# Nanobody replacements at a mixed polar and nonpolar site

A surface that mixes arginines with small nonpolar side chains and exposed backbone poses an awkward chemical problem: a binder must cover the nonpolar parts without leaving charges or hydrogen-bonding groups buried and unpaired. Here such a surface belonged to a glyoxalase/bleomycin resistance protein/dioxygenase superfamily protein from Pseudomonadota, and the binder was a 123-residue nanobody.

Target sequence: MAETTGLNHLGLAVRDLAQTTAFFTDALGFDEIGRDETYPRTTVTDGTVRLTLWQTDAGAAAFDRRANIGLHHLALTVPSEAALMAIAQKLSATPGVRIAFMPEPMGAGPRKHMMLHEPGGIRIELVWPGA

Starting nanobody: QVQLVESGGGLAKPGGSLRLSCVATGTTVSTSYVGWYRQAPGKDRELVAEINILGYTFYADSVKGRFTISRDDAKNAVYLQMSDLKSEDTAVYYCNIKVPTSSRYDGDFEDYWGQGTRVTVSS

Predicted complex (target, then binder):
Amino acid sequence: MAETTGLNHLGLAVRDLAQTTAFFTDALGFDEIGRDETYPRTTVTDGTVRLTLWQTDAGAAAFDRRANIGLHHLALTVPSEAALMAIAQKLSATPGVRIAFMPEPMGAGPRKHMMLHEPGGIRIELVWPGA
Amino acid sequence: QVQLVESGGGLAKPGGSLRLSCVATGTTVSTSYVGWYRQAPGKDRELVAEINILGYTFYADSVKGRFTISRDDAKNAVYLQMSDLKSEDTAVYYCNIKVPTSSRYDGDFEDYWGQGTRVTVSS
Repeated sequence: MAETTGLNHLGLAVRDLAQTTAFFTDALGFDEIGRDETYPRTTVTDGTVRLTLWQTDAGAAAFDRRANIGLHHLALTVPSEAALMAIAQKLSATPGVRIAFMPEPMGAGPRKHMMLHEPGGIRIELVWPGA
Repeated sequence: QVQLVESGGGLAKPGGSLRLSCVATGTTVSTSYVGWYRQAPGKDRELVAEINILGYTFYADSVKGRFTISRDDAKNAVYLQMSDLKSEDTAVYYCNIKVPTSSRYDGDFEDYWGQGTRVTVSS
């Protein structure tokens, strides 16, 4: 039996706080539920996942999953195949987002996924788990 | 091996026009993110214009309405038509191609840059 029962929140260091916050709120429909102007930091949620976004110092290195220990990517669940297709279309027209691959089957089952880099360069996977 | 060769830079007067060209070998522009960046003395490199993998175009606010990015798939080339040039446009301009690596390689980009072409706008 695991000693924990789920992810409480994930903290992400971000190069441009306003830009990455807007990606989650405007492109992915998250709600901003907290803000600290002095660190700075914002907190965003989709109702299930809570993310804290923390502004880095000036001159911080770019995200690099291969060169830096830390985050490889963040995977978020979408509720349906139709939702995945719709968000992929929206993201294709969103400034600063780069789509590494469009929705496609994930393995042999009905699951589908896509991968994008949000405007600050963090890698985000969107997964429809097939049901 | 990927090579990007820029041309078309030079000296222009305010209000003038230049057309930058970038010819790619070793990769395909029509299936990649292709764009132009610029770097002025003492400033960070900034995105000027980009065409995404679906053909949508994006522009920095400072160049909207004045610059047009395009590509020619048959020539494997990317262009930046620069009109109504201003002294603030003075910079080294870099062609950039970001090649998606597919889900087989965990969804990443291979990033390629040209050597740069200088644009100087002065009266």

All structures and binding outcomes were computed rather than measured. Numbering runs sequentially along each chain, not by an antibody scheme, and residues belong to the binder unless assigned to the target. The starting design served as the running best until a step improved on it, and only improvements were carried forward.

## Step 1: Y56T/D108E

When introduced into this binder, Y56T/D108E impaired predicted binding. Y56 in CDR2 had rested against the target's helical S92 and A93, while D108 in CDR3 had formed a salt bridge with target R65. Threonine offered less surface and glutamate lengthened the acid, but without a reliable pose neither could be blamed individually.

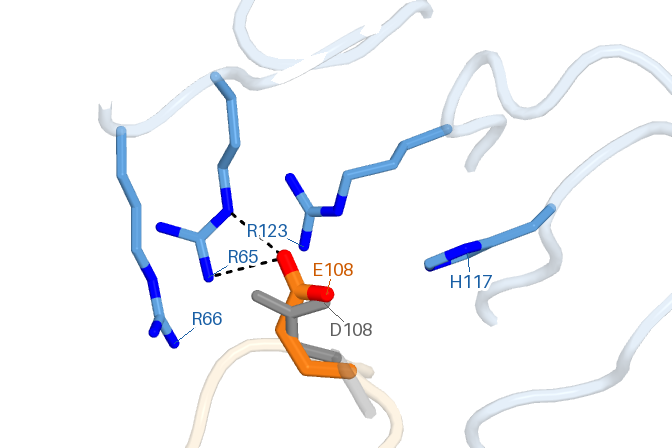
D108E near target R65, R66, H117 and R123, with the old side chain gray, the new one orange and target residues blue. Here and below, any dashes link polar atoms that lie close in one sampled model; the text goes by what most predictions agree on, which may be fewer bonds.

## Step 2: T31R/F109V

T31R/F109V was predicted to bind far more loosely than the running best. T31 in CDR1 had made no lasting contact, whereas F109 in CDR3 had covered target strand residues R98, I99, A100 and H117. Losing that cover was a plausible cause, although the new arginine could have contributed.

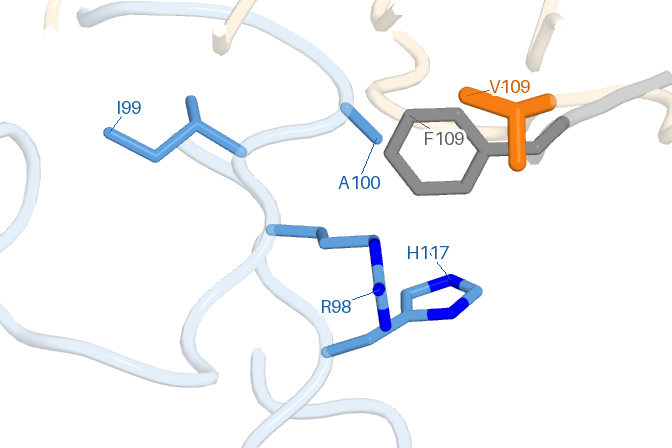
F109V, overlaid on the earlier pose, with target R98, I99, A100 and H117.

## Step 3: Y33L/Y56F

With Y33L/Y56F, computed affinity fell sharply. Y33 in CDR1 had lain against target R98 and hydrogen-bonded to the backbone of target I99. Leucine could not form that bond, while F56 kept its ring but lost its hydroxyl. The two effects were not separated.

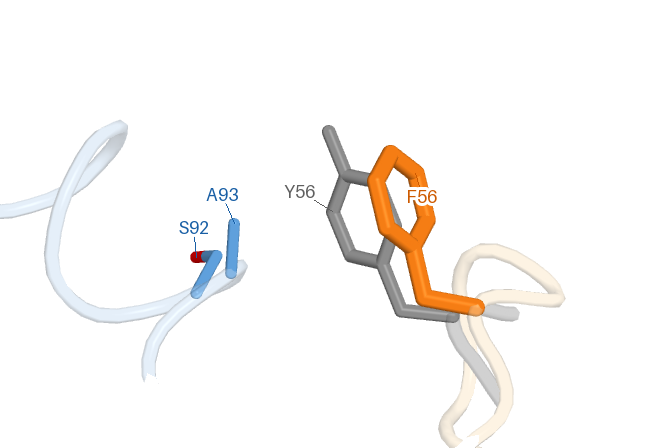
Y56F, overlaid on the earlier pose, with target S92 and A93.

## Step 4: D108I

Against D108I, the running best held a large predicted advantage. Isoleucine could not replace the salt bridge to target R65, and no dependable binding mode emerged. A branched hydrocarbon probably suited this arginine-rich region poorly.

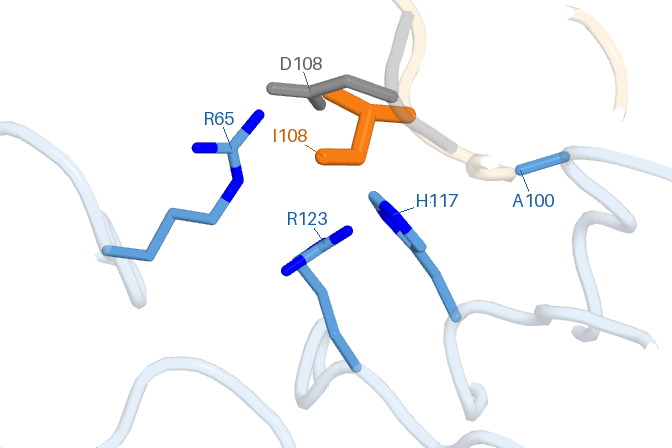
D108I, overlaid on the earlier pose, with target R65, A100, H117 and R123.

## Step 5: Y105F/D108I

Introducing Y105F/D108I severely impaired modelled binding. Y105 in CDR3 had only grazed target R65, and removing its hydroxyl did not rescue the loss of the acid at 108.

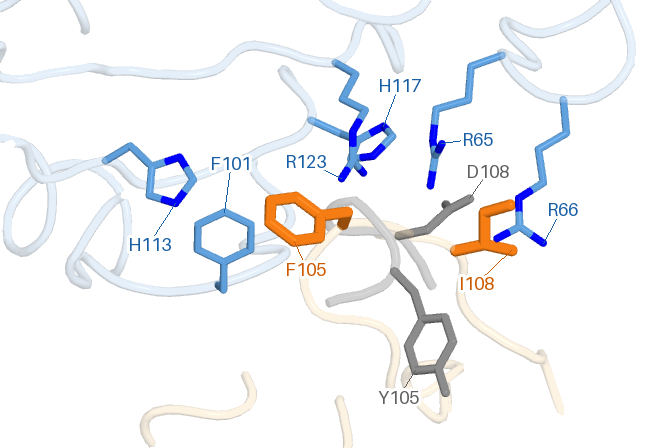
Y105F/D108I with target R65, R66, F101, H113, H117 and R123.

## Step 6: F58Y/D106W

F58Y/D106W was expected to bind about on par with the running best. F58 in CDR2 had contacted target A93, T94 and P95; in a shifted pose, Y58 met target P95 and G96 and hydrogen-bonded to target Q19. In CDR3, W106 leaned on target R66, giving up the aspartate's hydrogen bond to target H72 and salt bridge to target R123. G107 lost its backbone bond to that arginine, while D108 gained contacts with target A100 and H117. Gains and losses apparently cancelled, and the pair was not kept.

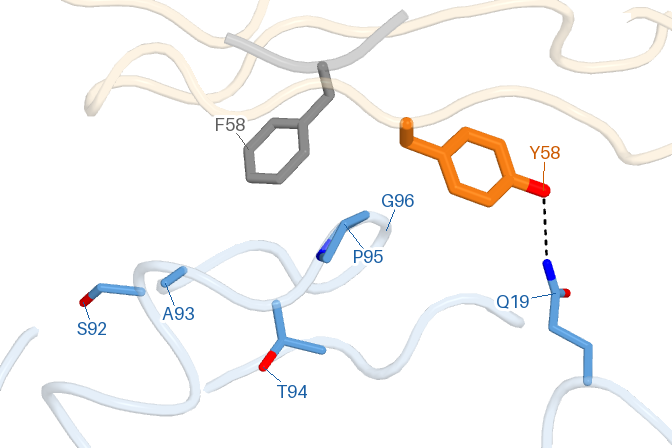
F58Y with target Q19 and S92 through G96.

## Step 7: F109V

With F109V alone, predicted affinity was greatly diminished. Valine was presumably too short to cover target R98, I99, A100 and H117 as the ring had done. The replacement was thus damaging even without T31R.

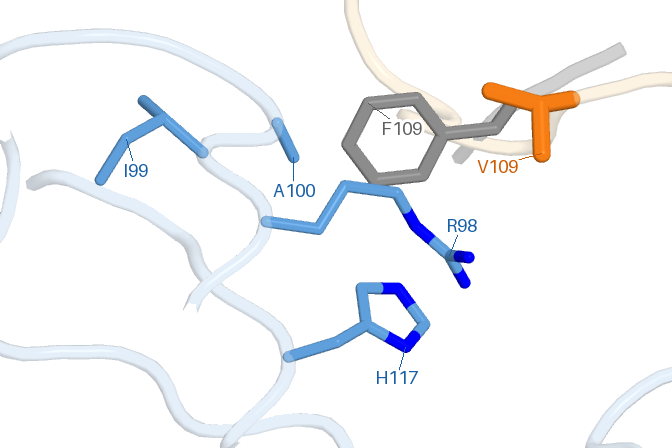
F109V with target R98, I99, A100 and H117.

## Step 8: K98W

For K98W, the computed comparison strongly favored the running best. K98 in CDR3 had pressed against target R98 despite their like charges. Tryptophan removed that repulsion but yielded no credible pose, perhaps because the surrounding side chains left too little room for an indole.

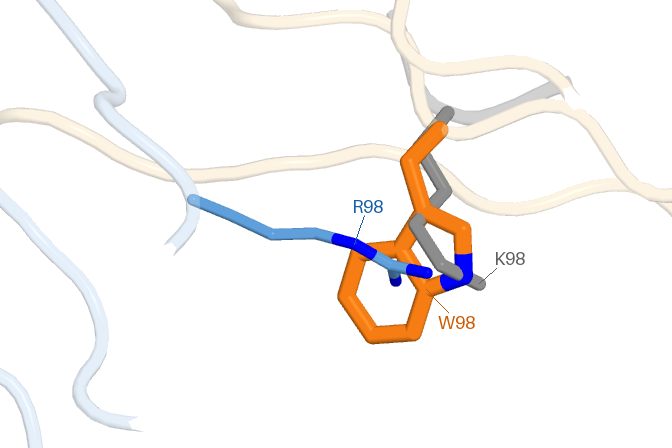
Binder K98W beside target R98.

## Step 9: Y33F

In this binder, Y33F greatly weakened predicted binding. Phenylalanine retained the ring that had met target R98 and lacked only the hydroxyl. This pointed to the hydrogen bond with the target's I99 backbone as an important anchor, since backbone groups are costly to bury unpaired.

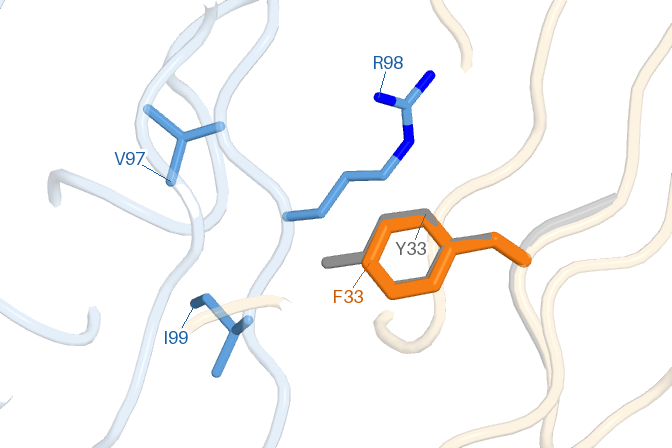
Y33F, overlaid on the earlier pose, with target V97, R98 and I99.

## Step 10: Y33G/Y105R

Y33G/Y105R was modelled as a much looser binder. Glycine removed both the ring against target R98 and the bond to target I99, which probably sufficed to explain the loss. Any effect of adding a positive charge at 105, formerly at the edge of target R65, could not be distinguished.

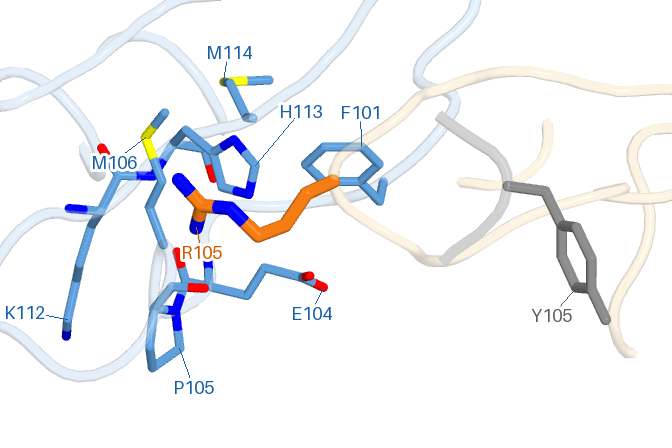
Y105R, overlaid on the earlier pose, with target residues including F101, E104, K112 and H113.

## Step 11: I53L/Y56Q

With I53L/Y56Q, predicted affinity improved, and this CDR2 variant became the running best. L53, like the isoleucine before it, only brushed target I99. Q56 kept the tyrosine's contact with target A93 but not with target S92. These contacts did not explain the gain, and neither replacement was tested alone.

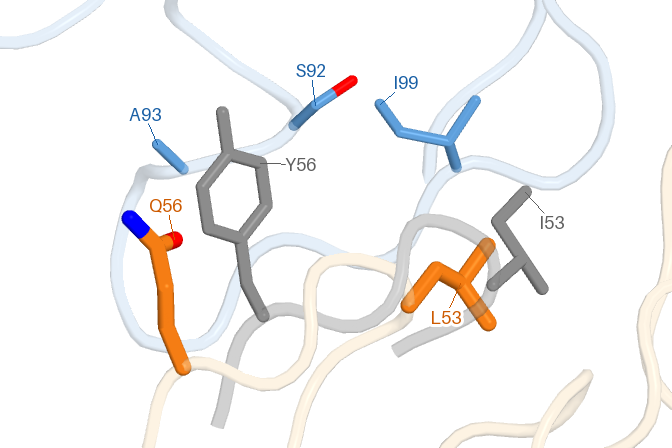
I53L/Y56Q with target S92, A93 and I99.

## Step 12: Y33F/G107F

Y33F/G107F left a wide predicted advantage with the new running best. Besides again deleting the Y33 hydroxyl, it replaced a CDR3 glycine whose backbone had bonded to target H117 and R123. Phenylalanine may have restricted the loop, but Y33F alone could have accounted for the result.

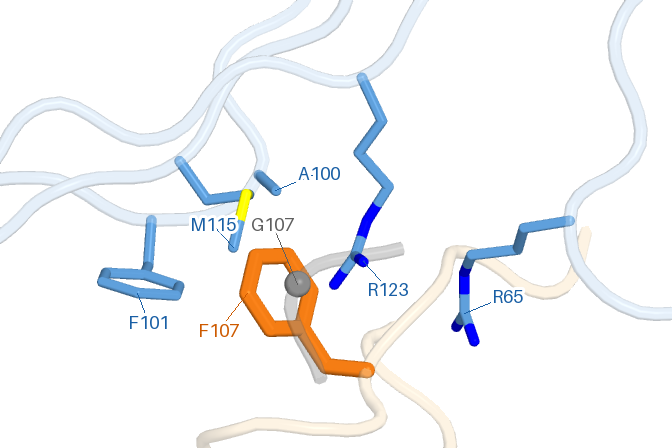
G107F with target R65, A100, F101, M115 and R123.

## Step 13: S102G

Introducing S102G improved predicted binding, and it joined I53L/Y56Q in the running best. Both serine and glycine at this CDR3 position made only marginal contact with target A100 and F101, so the contacts offered no explanation. Glycine's greater backbone freedom may have helped the loop settle beside the target strand.

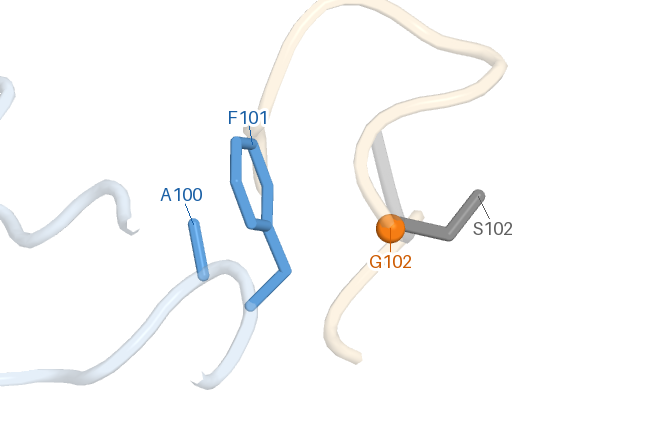
S102G with target A100 and F101.

## Step 14: F109V

On this background, F109V was again expected to bind far more loosely. F109 had still covered target R98, I99, A100 and H117, and the accumulated replacements apparently did not compensate for its removal.

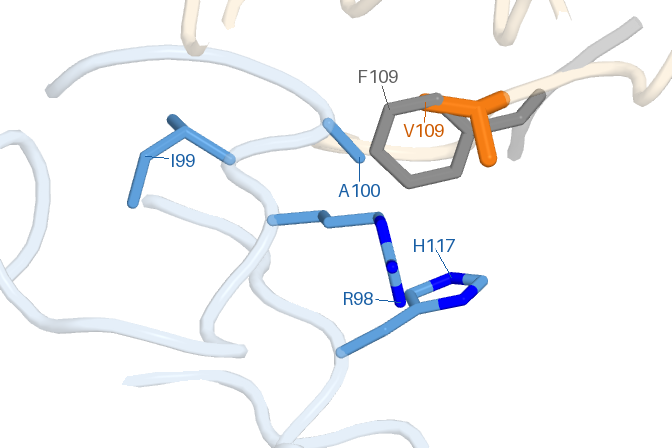
F109V, overlaid on the earlier pose, beside target R98, I99, A100 and H117.

## Step 15: F58W/K98W

With F58W/K98W, computed affinity dropped steeply. F58 had contacted target P95, and K98 had contacted target R98, but the variant could not be placed reliably. The result resembled step 8, consistent with crowding around position 98.

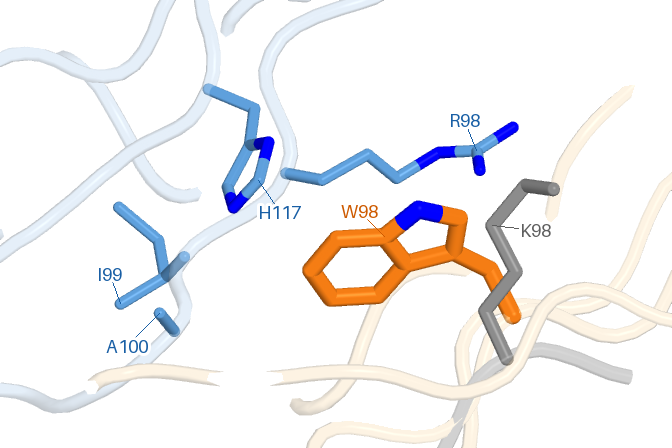
Binder K98W with target R98, I99, A100 and H117.

## Step 16: T31R/F58W

T31R/F58W roughly tied with the running best in predicted binding and was not retained. R31, like threonine, found no stable partner, W58 preserved the contact with target P95, and P100 gained one with target A100. This tolerance suggested that K98W had been the main liability in step 15.

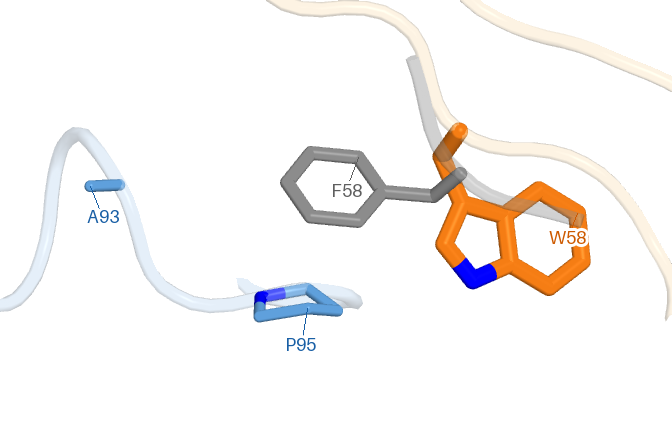
F58W with target A93 and P95.

## Step 17: L54W/F58Y

When introduced together, L54W/F58Y severely impaired modelled binding. L54 in CDR2 had fitted against target S92 and A93, and F58 against target P95. Because F58Y had been tolerated in step 6, albeit in another context, excess bulk against the target helix at position 54 was the likelier cause.

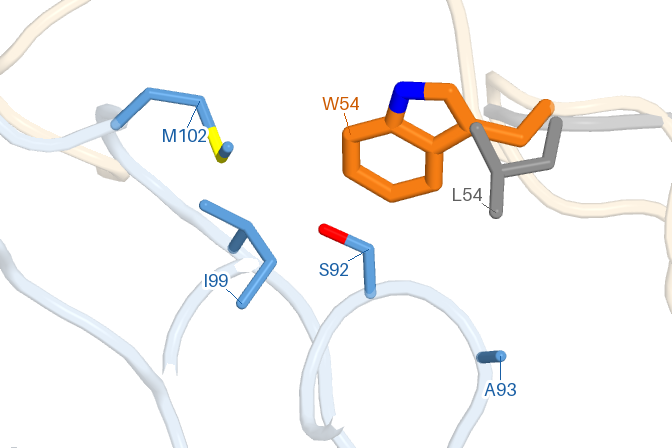
L54W, overlaid on the earlier pose, with target S92, A93, I99 and M102.

## Step 18: K98W/F109V

K98W/F109V was predicted to bind more tightly and became the running best. Where lysine had reached only target R98, W98 covered target R98, I99, A100 and H117, the patch formerly held by F109. V109 made no steady contact. Each replacement had been very damaging alone, so the two appeared to compensate: valine made room, and tryptophan restored the aromatic cover while removing a like charge.

Nearby hydrogen bonds also changed. E50 gained one to the target's G96 backbone, G102 paired backbone to backbone with target A100, and the G107 backbone exchanged target H117 and R123 for target R66. D106 lost its backbone bond to target R123.

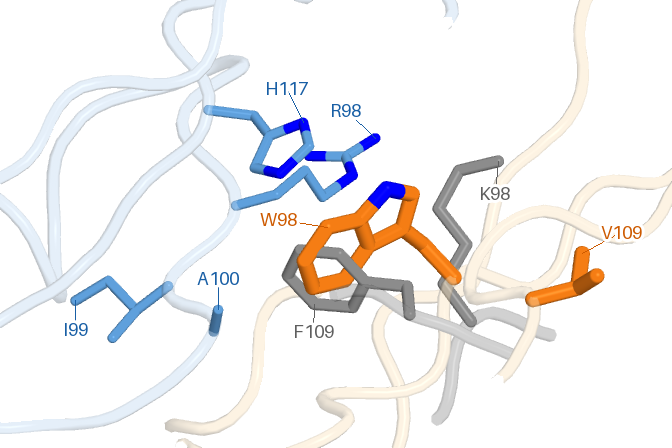
K98W/F109V with target R98, I99, A100 and H117.

## I53L/Y56Q/K98W/S102G/F109V

The best design overall carried I53L/Y56Q/K98W/S102G/F109V. Its predicted binding was far better than that of the start, although the modelled interface was only moderately confident.

Final sequence: QVQLVESGGGLAKPGGSLRLSCVATGTTVSTSYVGWYRQAPGKDRELVAEINLLGQTFYADSVKGRFTISRDDAKNAVYLQMSDLKSEDTAVYYCNIWVPTGSRYDGDVEDYWGQGTRVTVSS

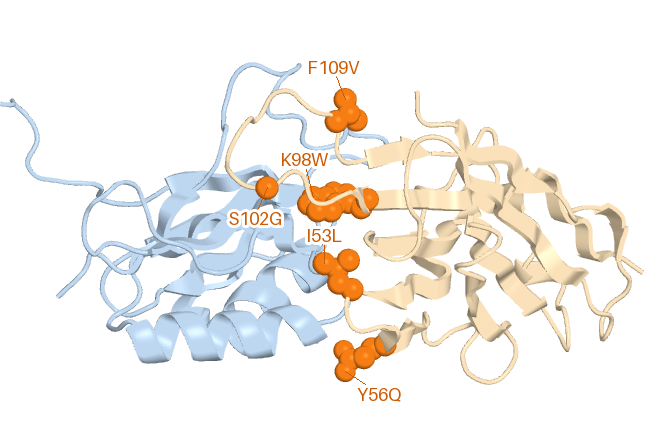
The final complex, with the target pale blue, the binder pale orange and side chains that differ from the start as orange spheres.

The predictions favored a single aromatic side chain over target R98, I99, A100 and H117, supplied by F109 or, better, by W98 paired with V109. Around it, Y33 bonded to the target's I99 backbone, while framework Y37 and E50 in CDR2 gave target R98 a hydrogen bond and a countercharge. Along the target helix and adjoining loop, the favored design used N52, L54, the L53/Q56 pair and an aromatic residue at 58. Y37, E50 and N52 were never varied, so their roles rested on modelled contacts alone.

In CDR3, the predictions favored glycine at 102 and acids facing target R65 and R123. D106 and E110 formed those salt bridges in the final model, although D106 had been replaceable alongside F58Y, and D108 had mattered in the starting design. The changes to avoid were removing the Y33 hydroxyl, placing isoleucine at 108, leaving both or neither of positions 98 and 109 aromatic, and probably enlarging L54 to tryptophan.